# Designing around a phenylalanine on an ankyrin repeat protein

A phenylalanine, flanked by a tyrosine and a histidine, stands out on one helix of our target, a bacterial ankyrin repeat domain-containing protein. An 81-residue minibinder faces this site with its second and third helices. Every structure and change in binding here is computed, not measured.

Target: MSAGDWKEFYRAADEGNFELVKLHISRGVNPNYQHPEIQMTALVTAIENGHSEIAVYLLENGARADLESYFHQRTPLQSALKKRDLRVLQALSARGVRPAWWKRLFL

Starting binder: SLLRQAERLARRIERARARLERLGPEGAAEKRRKREEFRREIFRLYRRAKNDPALAPAAAILHDLALQRMENDPVWGFTPQ

The two are predicted to dock like this:
């Protein structure tokens, strides 16, 4: 996988191009790769831009639910909470990633 | 304003690119120093912009500048492959 291939994948996630995201994943792009200098993740940028369906797809296809995007200074949970994205919050919770205060809301 | 700072940084990066490109292989150490200098400035300004909707235009410029660093670029390319 070249840096150019990952960049196209990242931009597709950022811009909401779901078909191109699926194509890159099918061709073996690692959704958890972070360029050593920049350290961005496709999952966080998809959430930050409101592309809930792409974010869920990435989680279903190997994106780590807890991997911080260093550039954004946010985890997927922090981004989903900021965006109030219930679909992504449910997908993260299904993978064991939820706010510490979540269980204090109800039994 | 932070938007003006982001715009000035973009122009500084473009001017530095033009100068450094002319140095060729013997300029590698200077290219490396400038890459790190600009990386730190991009991150610093982005962190100031990222949580304020009024600063979204500045954040967008800085995000794009960061993405340019991932290009396989003679000046800004970071890791030989």
């Amino acid at each position: 996988m070249s840096a150019g291939d990952w960049k196209e994948f990242y931009r597709a996630a950022d811009e909401g191009n779901f078909e191109l995201v699926k194509l890159h994943i099918s061709r073996g792009v690692n959704p958890n790769y972070q360029h050593p200098e920049i350290q961005m993740t496709a999952l966080v940028t998809a959430i930050e831009n409101g592309h809930s369906e792409i974010a869920v797809y990435l989680l279903e296809n190997g994106a780590r639910a807890d991997l911080e995007s260093y550039f954004h200074q946010r985890t997927p949970l922090q981004s989903a909470l900021k965006k109030r994205d219930l679909r992504v919050l449910q997908a993260l919770s299904a993978r064991g990633v939820r706010p510490a205060w979540w269980k204090r809301l109800f039994l | 304003s932070l938007l003006r700072q982001a715009e000035r940084l973009a122009r500084r990066i473009e001017r530095a690119r033009a100068r450094l490109e002319r140095l060729g292989p013997e300029g590698a150490a200077e290219k490396r120093r400038k890459r790190e200098e600009f990386r730190r400035e991009i991150f610093r300004l982005y962190r100031r912009a990222k949580n304020d909707p009024a600063l979204a235009p500045a954040a967008a410029i800085l995000h794009d500048l960061a993405l340019q660093r991932m290009e396989n670029d003679p000046v800004w390319g970071f890791t030989p492959q």

Each mutant makes its swaps in the binder, building on the best design so far. Only predicted improvements carry forward.

## The end of helix 2 and its neighbours

How should we classify R to M at position 47 with N to Q at position 51: affinity-enhancing, reducing or neutral?

Result: Predicted to be strongly reducing. Binder R47 lies against target Q73, and binder N51 hydrogen-bonds to target R74. The mutant has no reliable pose, perhaps because this polar edge needs those partners.

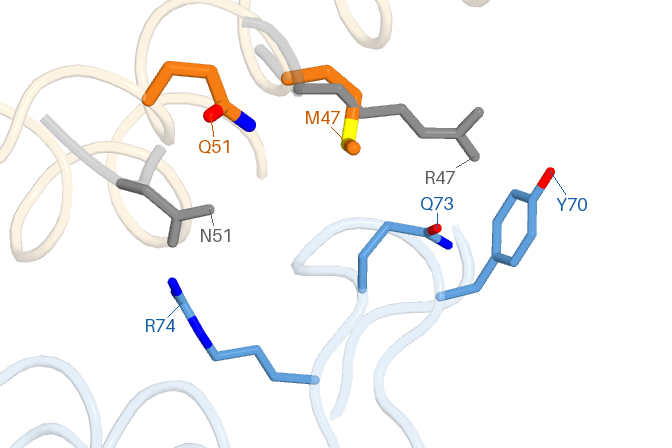
Swaps at 47 and 51 overlaid near target Y70, Q73 and R74, with old side chains gray, new ones orange and target residues blue. The close-ups each come from a single predicted structure, whose polar contacts are dashed; the text follows the consensus of the predictions, so the two can differ.

Does K to D at position 50 with H to K at position 63 help or hurt?

Result: It hurts predicted binding. Aspartate should relieve repulsion from target R74, but binder H63 hydrogen-bonds to target Y10 and touches M40 and F71, a setting that may disfavor lysine. The new contacts are uncertain.

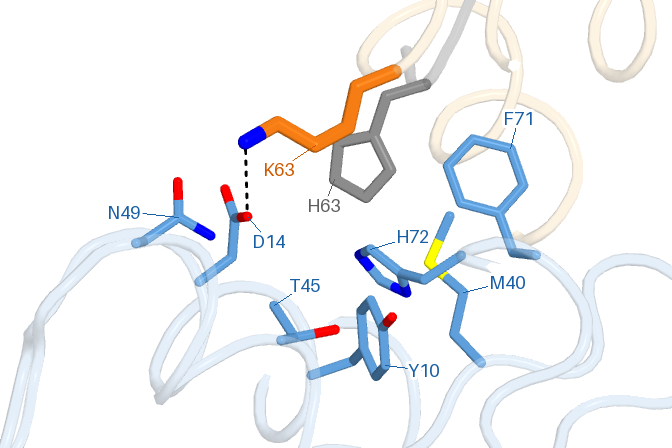
H to K at position 63, near target Y10, M40 and F71.

Is K to E at position 50 with E to A at position 71 expected to enhance or reduce affinity?

Result: Expected to reduce it sharply, with no dependable pose. Alanine cannot keep binder E71's salt bridge to target K7, which may outweigh any relief near target R74.

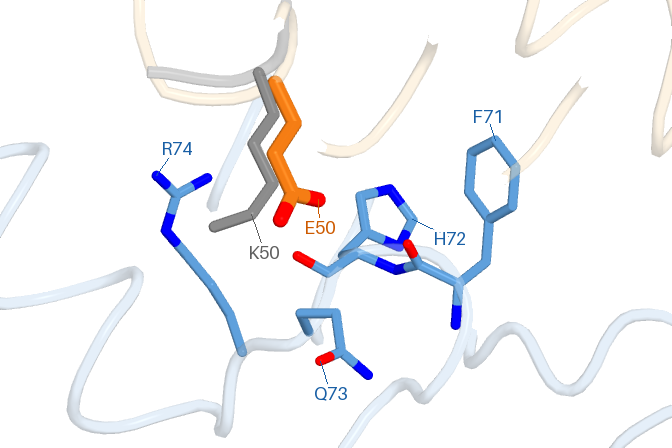
K to E at position 50, overlaid near target H72 and R74.

## The face of helix 3 and nearby contacts

Is stronger binding predicted for Y to V at position 46, H to M at position 63 and R to Y at position 69?

Result: No, it appears far weaker. The swaps remove two rings touching target F71 and a salt bridge to target E37. Without a clear pose, the blame cannot be divided.

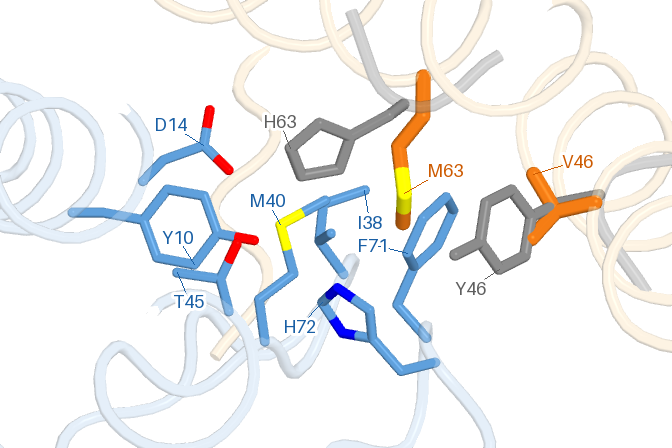
Swaps at 46 and 63, overlaid near target Y10, F71 and H72.

After E to H at position 36, L to E at position 67 and M to Y at position 70, does binding go down?

Result: Yes, predicted binding falls steeply, and placement is uncertain. Binder L67 covers target Y10 and M40, while binder M70 fits against target W6, H35 and I38. A charge and a rigid ring may suit this largely nonpolar patch poorly.

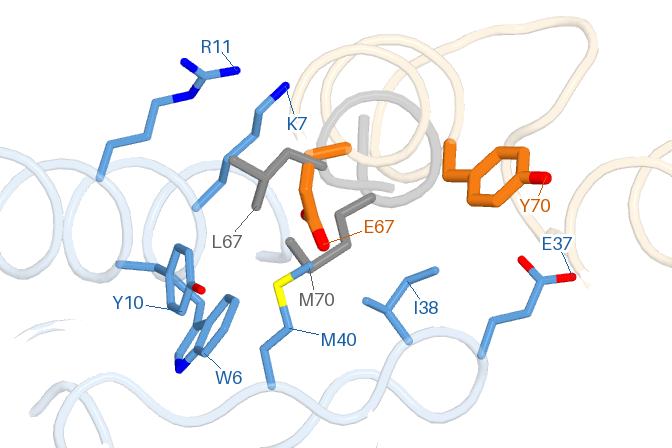
Swaps at 67 and 70, overlaid near target W6, Y10 and M40.

Is N to D at position 51 with R to N at position 69 tolerated without losing affinity?

Result: Yes, predicted affinity even improves, so both swaps stay. Binder D51 turns a hydrogen bond with target R74 into a salt bridge. That plausibly offsets binder N69 merely grazing target E37, where arginine formed a salt bridge.

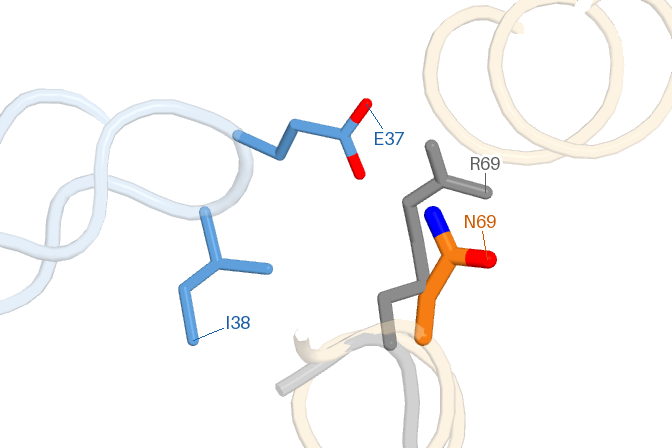
R to N at position 69, near target E37 and I38.

Is L to H at position 62 with E to L at position 71 enhancing, reducing or neutral?

Result: Strongly reducing, by prediction. Binder L62 only brushes target F71, and binder E71 has a backbone hydrogen bond with target H35. No trustworthy pose emerges, and these modest contacts do not explain the large drop.

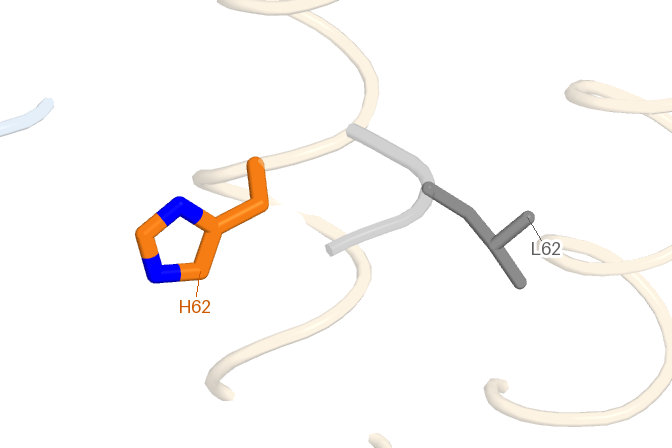
L to H at position 62, overlaid on the earlier pose.

Do D to E at position 64, N to H at position 69 and F to Y at position 78 help or hurt?

Result: Neither, as modelled, so they are set aside. Binder E64 keeps the salt bridge to target R11, and binder H69 finds no steady partner. Binder Y78 gains contact with target H35 and P36, while a backbone hydrogen bond to target K7 disappears elsewhere.

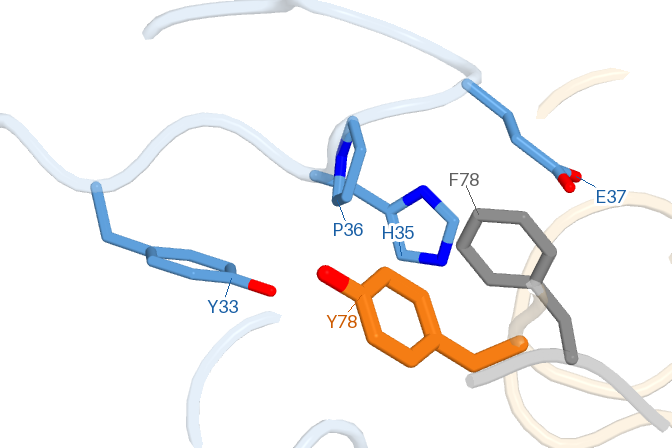
F to Y at position 78, near target H35 and P36.

## Across the two helices

Should we expect R to F at position 47 with L to K at position 67 to raise or lower affinity?

Result: Expected to lower it greatly, leaving the pose unresolved. Binder 47 loses its polar group beside target Q73. Position 67, against target Y10 and M40, has now fared badly with either charge, suggesting a nonpolar preference.

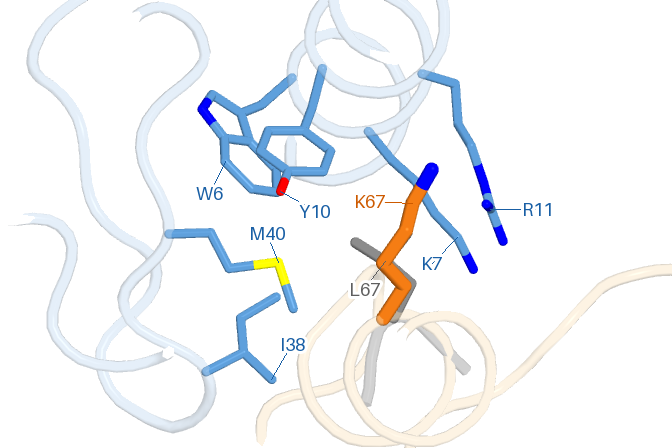
L to K at position 67, overlaid near target Y10, R11 and M40.

Are K to R at position 31, F to L at position 43 and Y to F at position 46 predicted to strengthen binding?

Result: No, modelled binding is much weaker, with no convincing pose. Binder K31 has no steady contact, but binder F43 spans target I38, Y70 and F71, and binder Y46 also meets F71. Losing the first ring or the second's hydroxyl may matter.

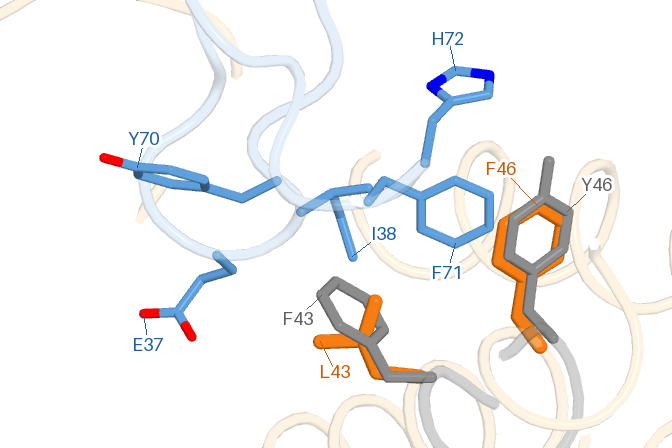
Swaps at 43 and 46, near target I38, Y70 and F71.

Does binding drop after D to E at position 64, N to H at position 69 and P to S at position 74?

Result: No, it is predicted to rise, and all three are kept. The pose shifts: binder H69 hydrogen-bonds to target E37 and touches I38, while binder E64 still pairs with target R11. Those two swaps also appeared in the neutral mutant, so binder S74, despite lacking steady contact, may let the helix settle differently.

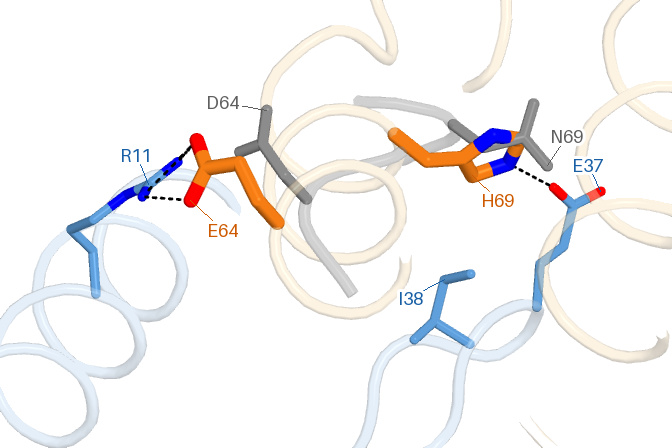
Swaps at 64 and 69, near target R11, E37 and I38.

Can the binder tolerate Q to E at position 5 with E to V at position 36?

Result: Yes, computed affinity improves, and both carry forward. Neither new residue steadily touches the target, but valine removes a negative charge near target E37, probably easing repulsion. Binder H63 also gains hydrogen bonds to target D14 and H72.

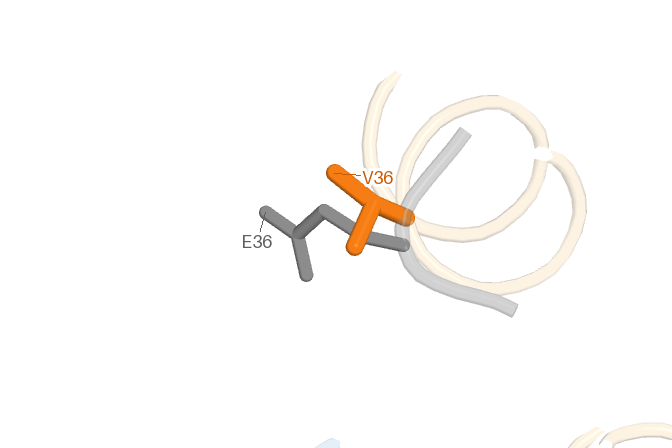
E to V at position 36 of the binder.

## The aromatic contacts and the tail

Which category fits Y to V at position 46 with M to A at position 70: enhancing, reducing or neutral?

Result: Predicted to be heavily reducing. Binder Y46 rests on target F71 and H72, and binder M70 on target W6, Y10, H35 and I38. The pose is uncertain, but smaller side chains probably leave gaps.

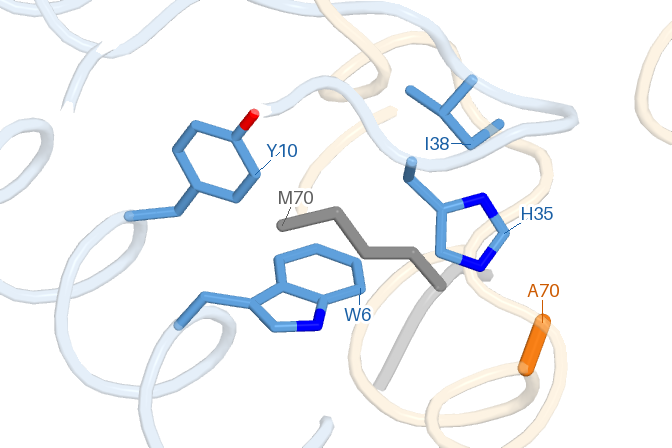
M to A at position 70, overlaid near target W6, Y10, H35 and I38.

Does A to R at position 28 with F to I at position 43 help or hurt?

Result: It hurts predicted binding badly. Position 28 has no steady contact either way. Binder F43 reaches target I38, Y70 and F71, whereas isoleucine reaches only F71, suggesting that the broad ring matters.

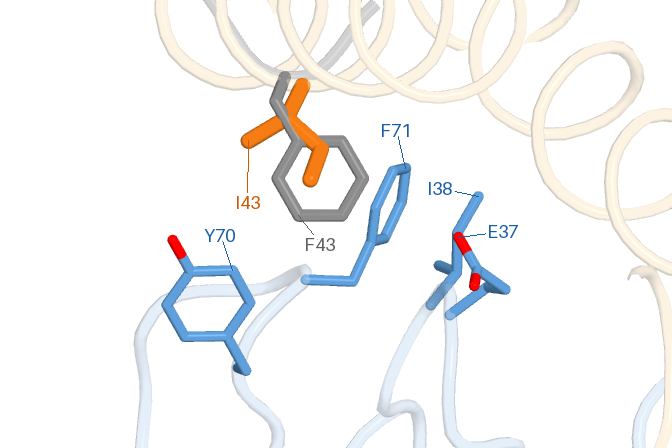
F to I at position 43, near target I38, Y70 and F71.

Are R to Q at position 39, F to I at position 43 and L to I at position 62 expected to enhance or reduce affinity?

Result: Expected to reduce it greatly. Binder Q39 loses arginine's hydrogen bond to the target E37 backbone, binder I43 again misses target I38, and binder 62 loses its faint contact with target F71.

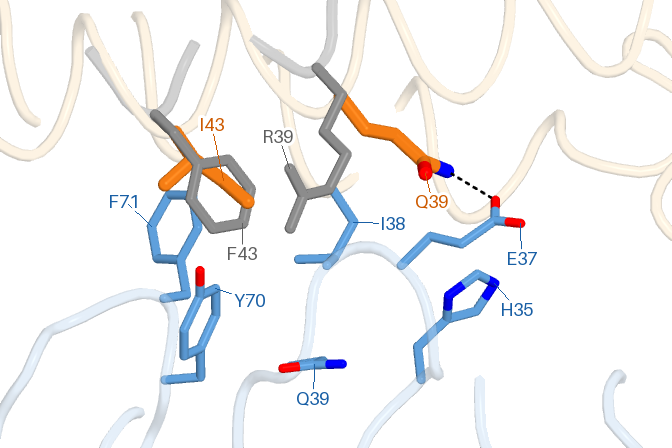
Swaps at 39 and 43, near target E37, I38 and F71.

Is tighter binding predicted with R to V at position 17, R to A at position 48 and F to Y at position 78?

Result: Yes, it appears tighter, and all three stay. Positions 17 and 48 have no steady contacts, and binder Y78 keeps target H35 and E37 but loses P36. Binder K50 gains contact with target H72, yet the contacts offer no clear explanation.

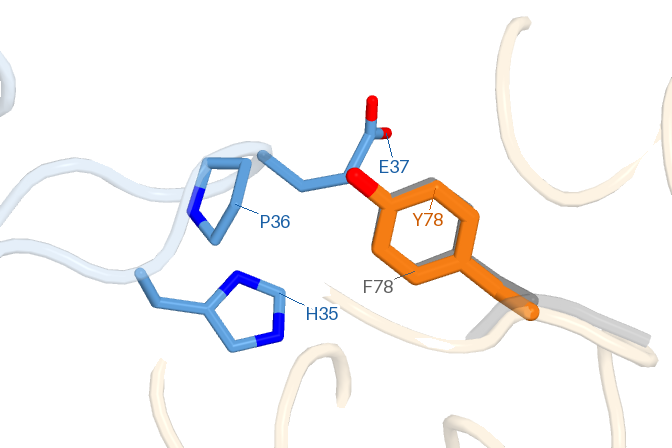
F to Y at position 78, near target H35, P36 and E37.

After Y to L at position 46 and H to S at position 63, does binding fall?

Result: Yes, by a large predicted margin, with no reliable pose. Both original rings touch target H72, and between them reach target F71 and M40. The smaller replacements probably cover less of that surface.

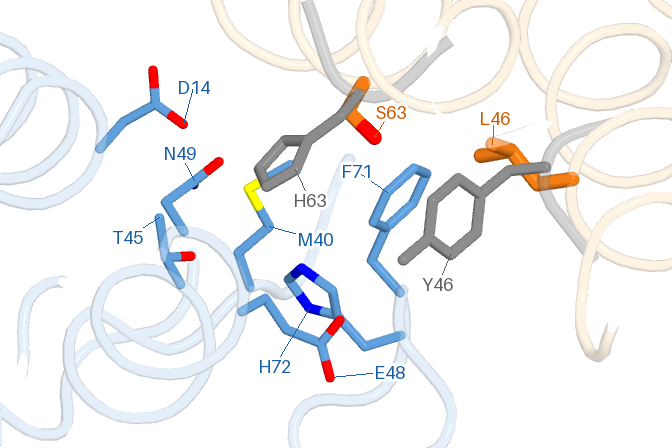
Swaps at 46 and 63, overlaid near target M40, F71 and H72.

## The whole interface

The best design overall comes from the swaps at 17, 48 and 78, on top of those kept at 5, 36, 51, 64, 69 and 74. Its predicted binding is far better than the start's, and its interface is modelled with confidence.

Final binder: SLLREAERLARRIERAVARLERLGPEGAAEKRRKRVEFRREIFRLYRAAKDDPALAPAAAILHELALQHMENDSVWGYTPQ

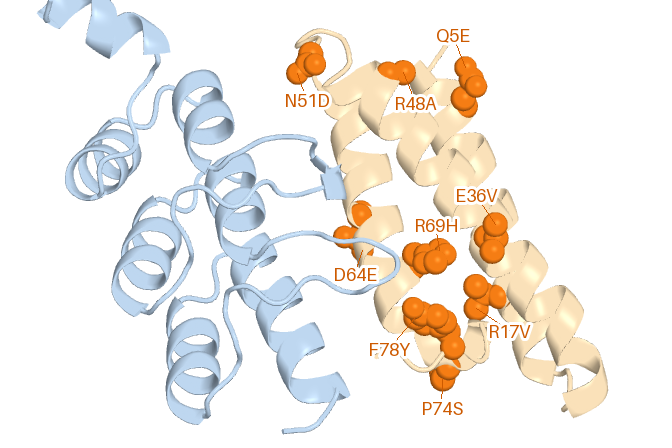
The final complex, with the target pale blue, the binder pale orange and changed side chains as orange spheres.

The predictions favor aromatic binder residues F43 and Y46 over target F71, histidine at 63 beside target M40 and H72, and nonpolar L67 and M70 along helix 3. Around this core, they favor acids at 51 and 64 facing target R74 and R11, arginines at 39 and 47 for hydrogen bonding, glutamate at 71, and an uncharged residue at 36 near target E37.

They disfavor shrinking binder 43, 46, 63 or 70, charging 67, or making 47 or 71 nonpolar. Because every mutant combines swaps, these preferences remain inferences, firmest where different mutants agree.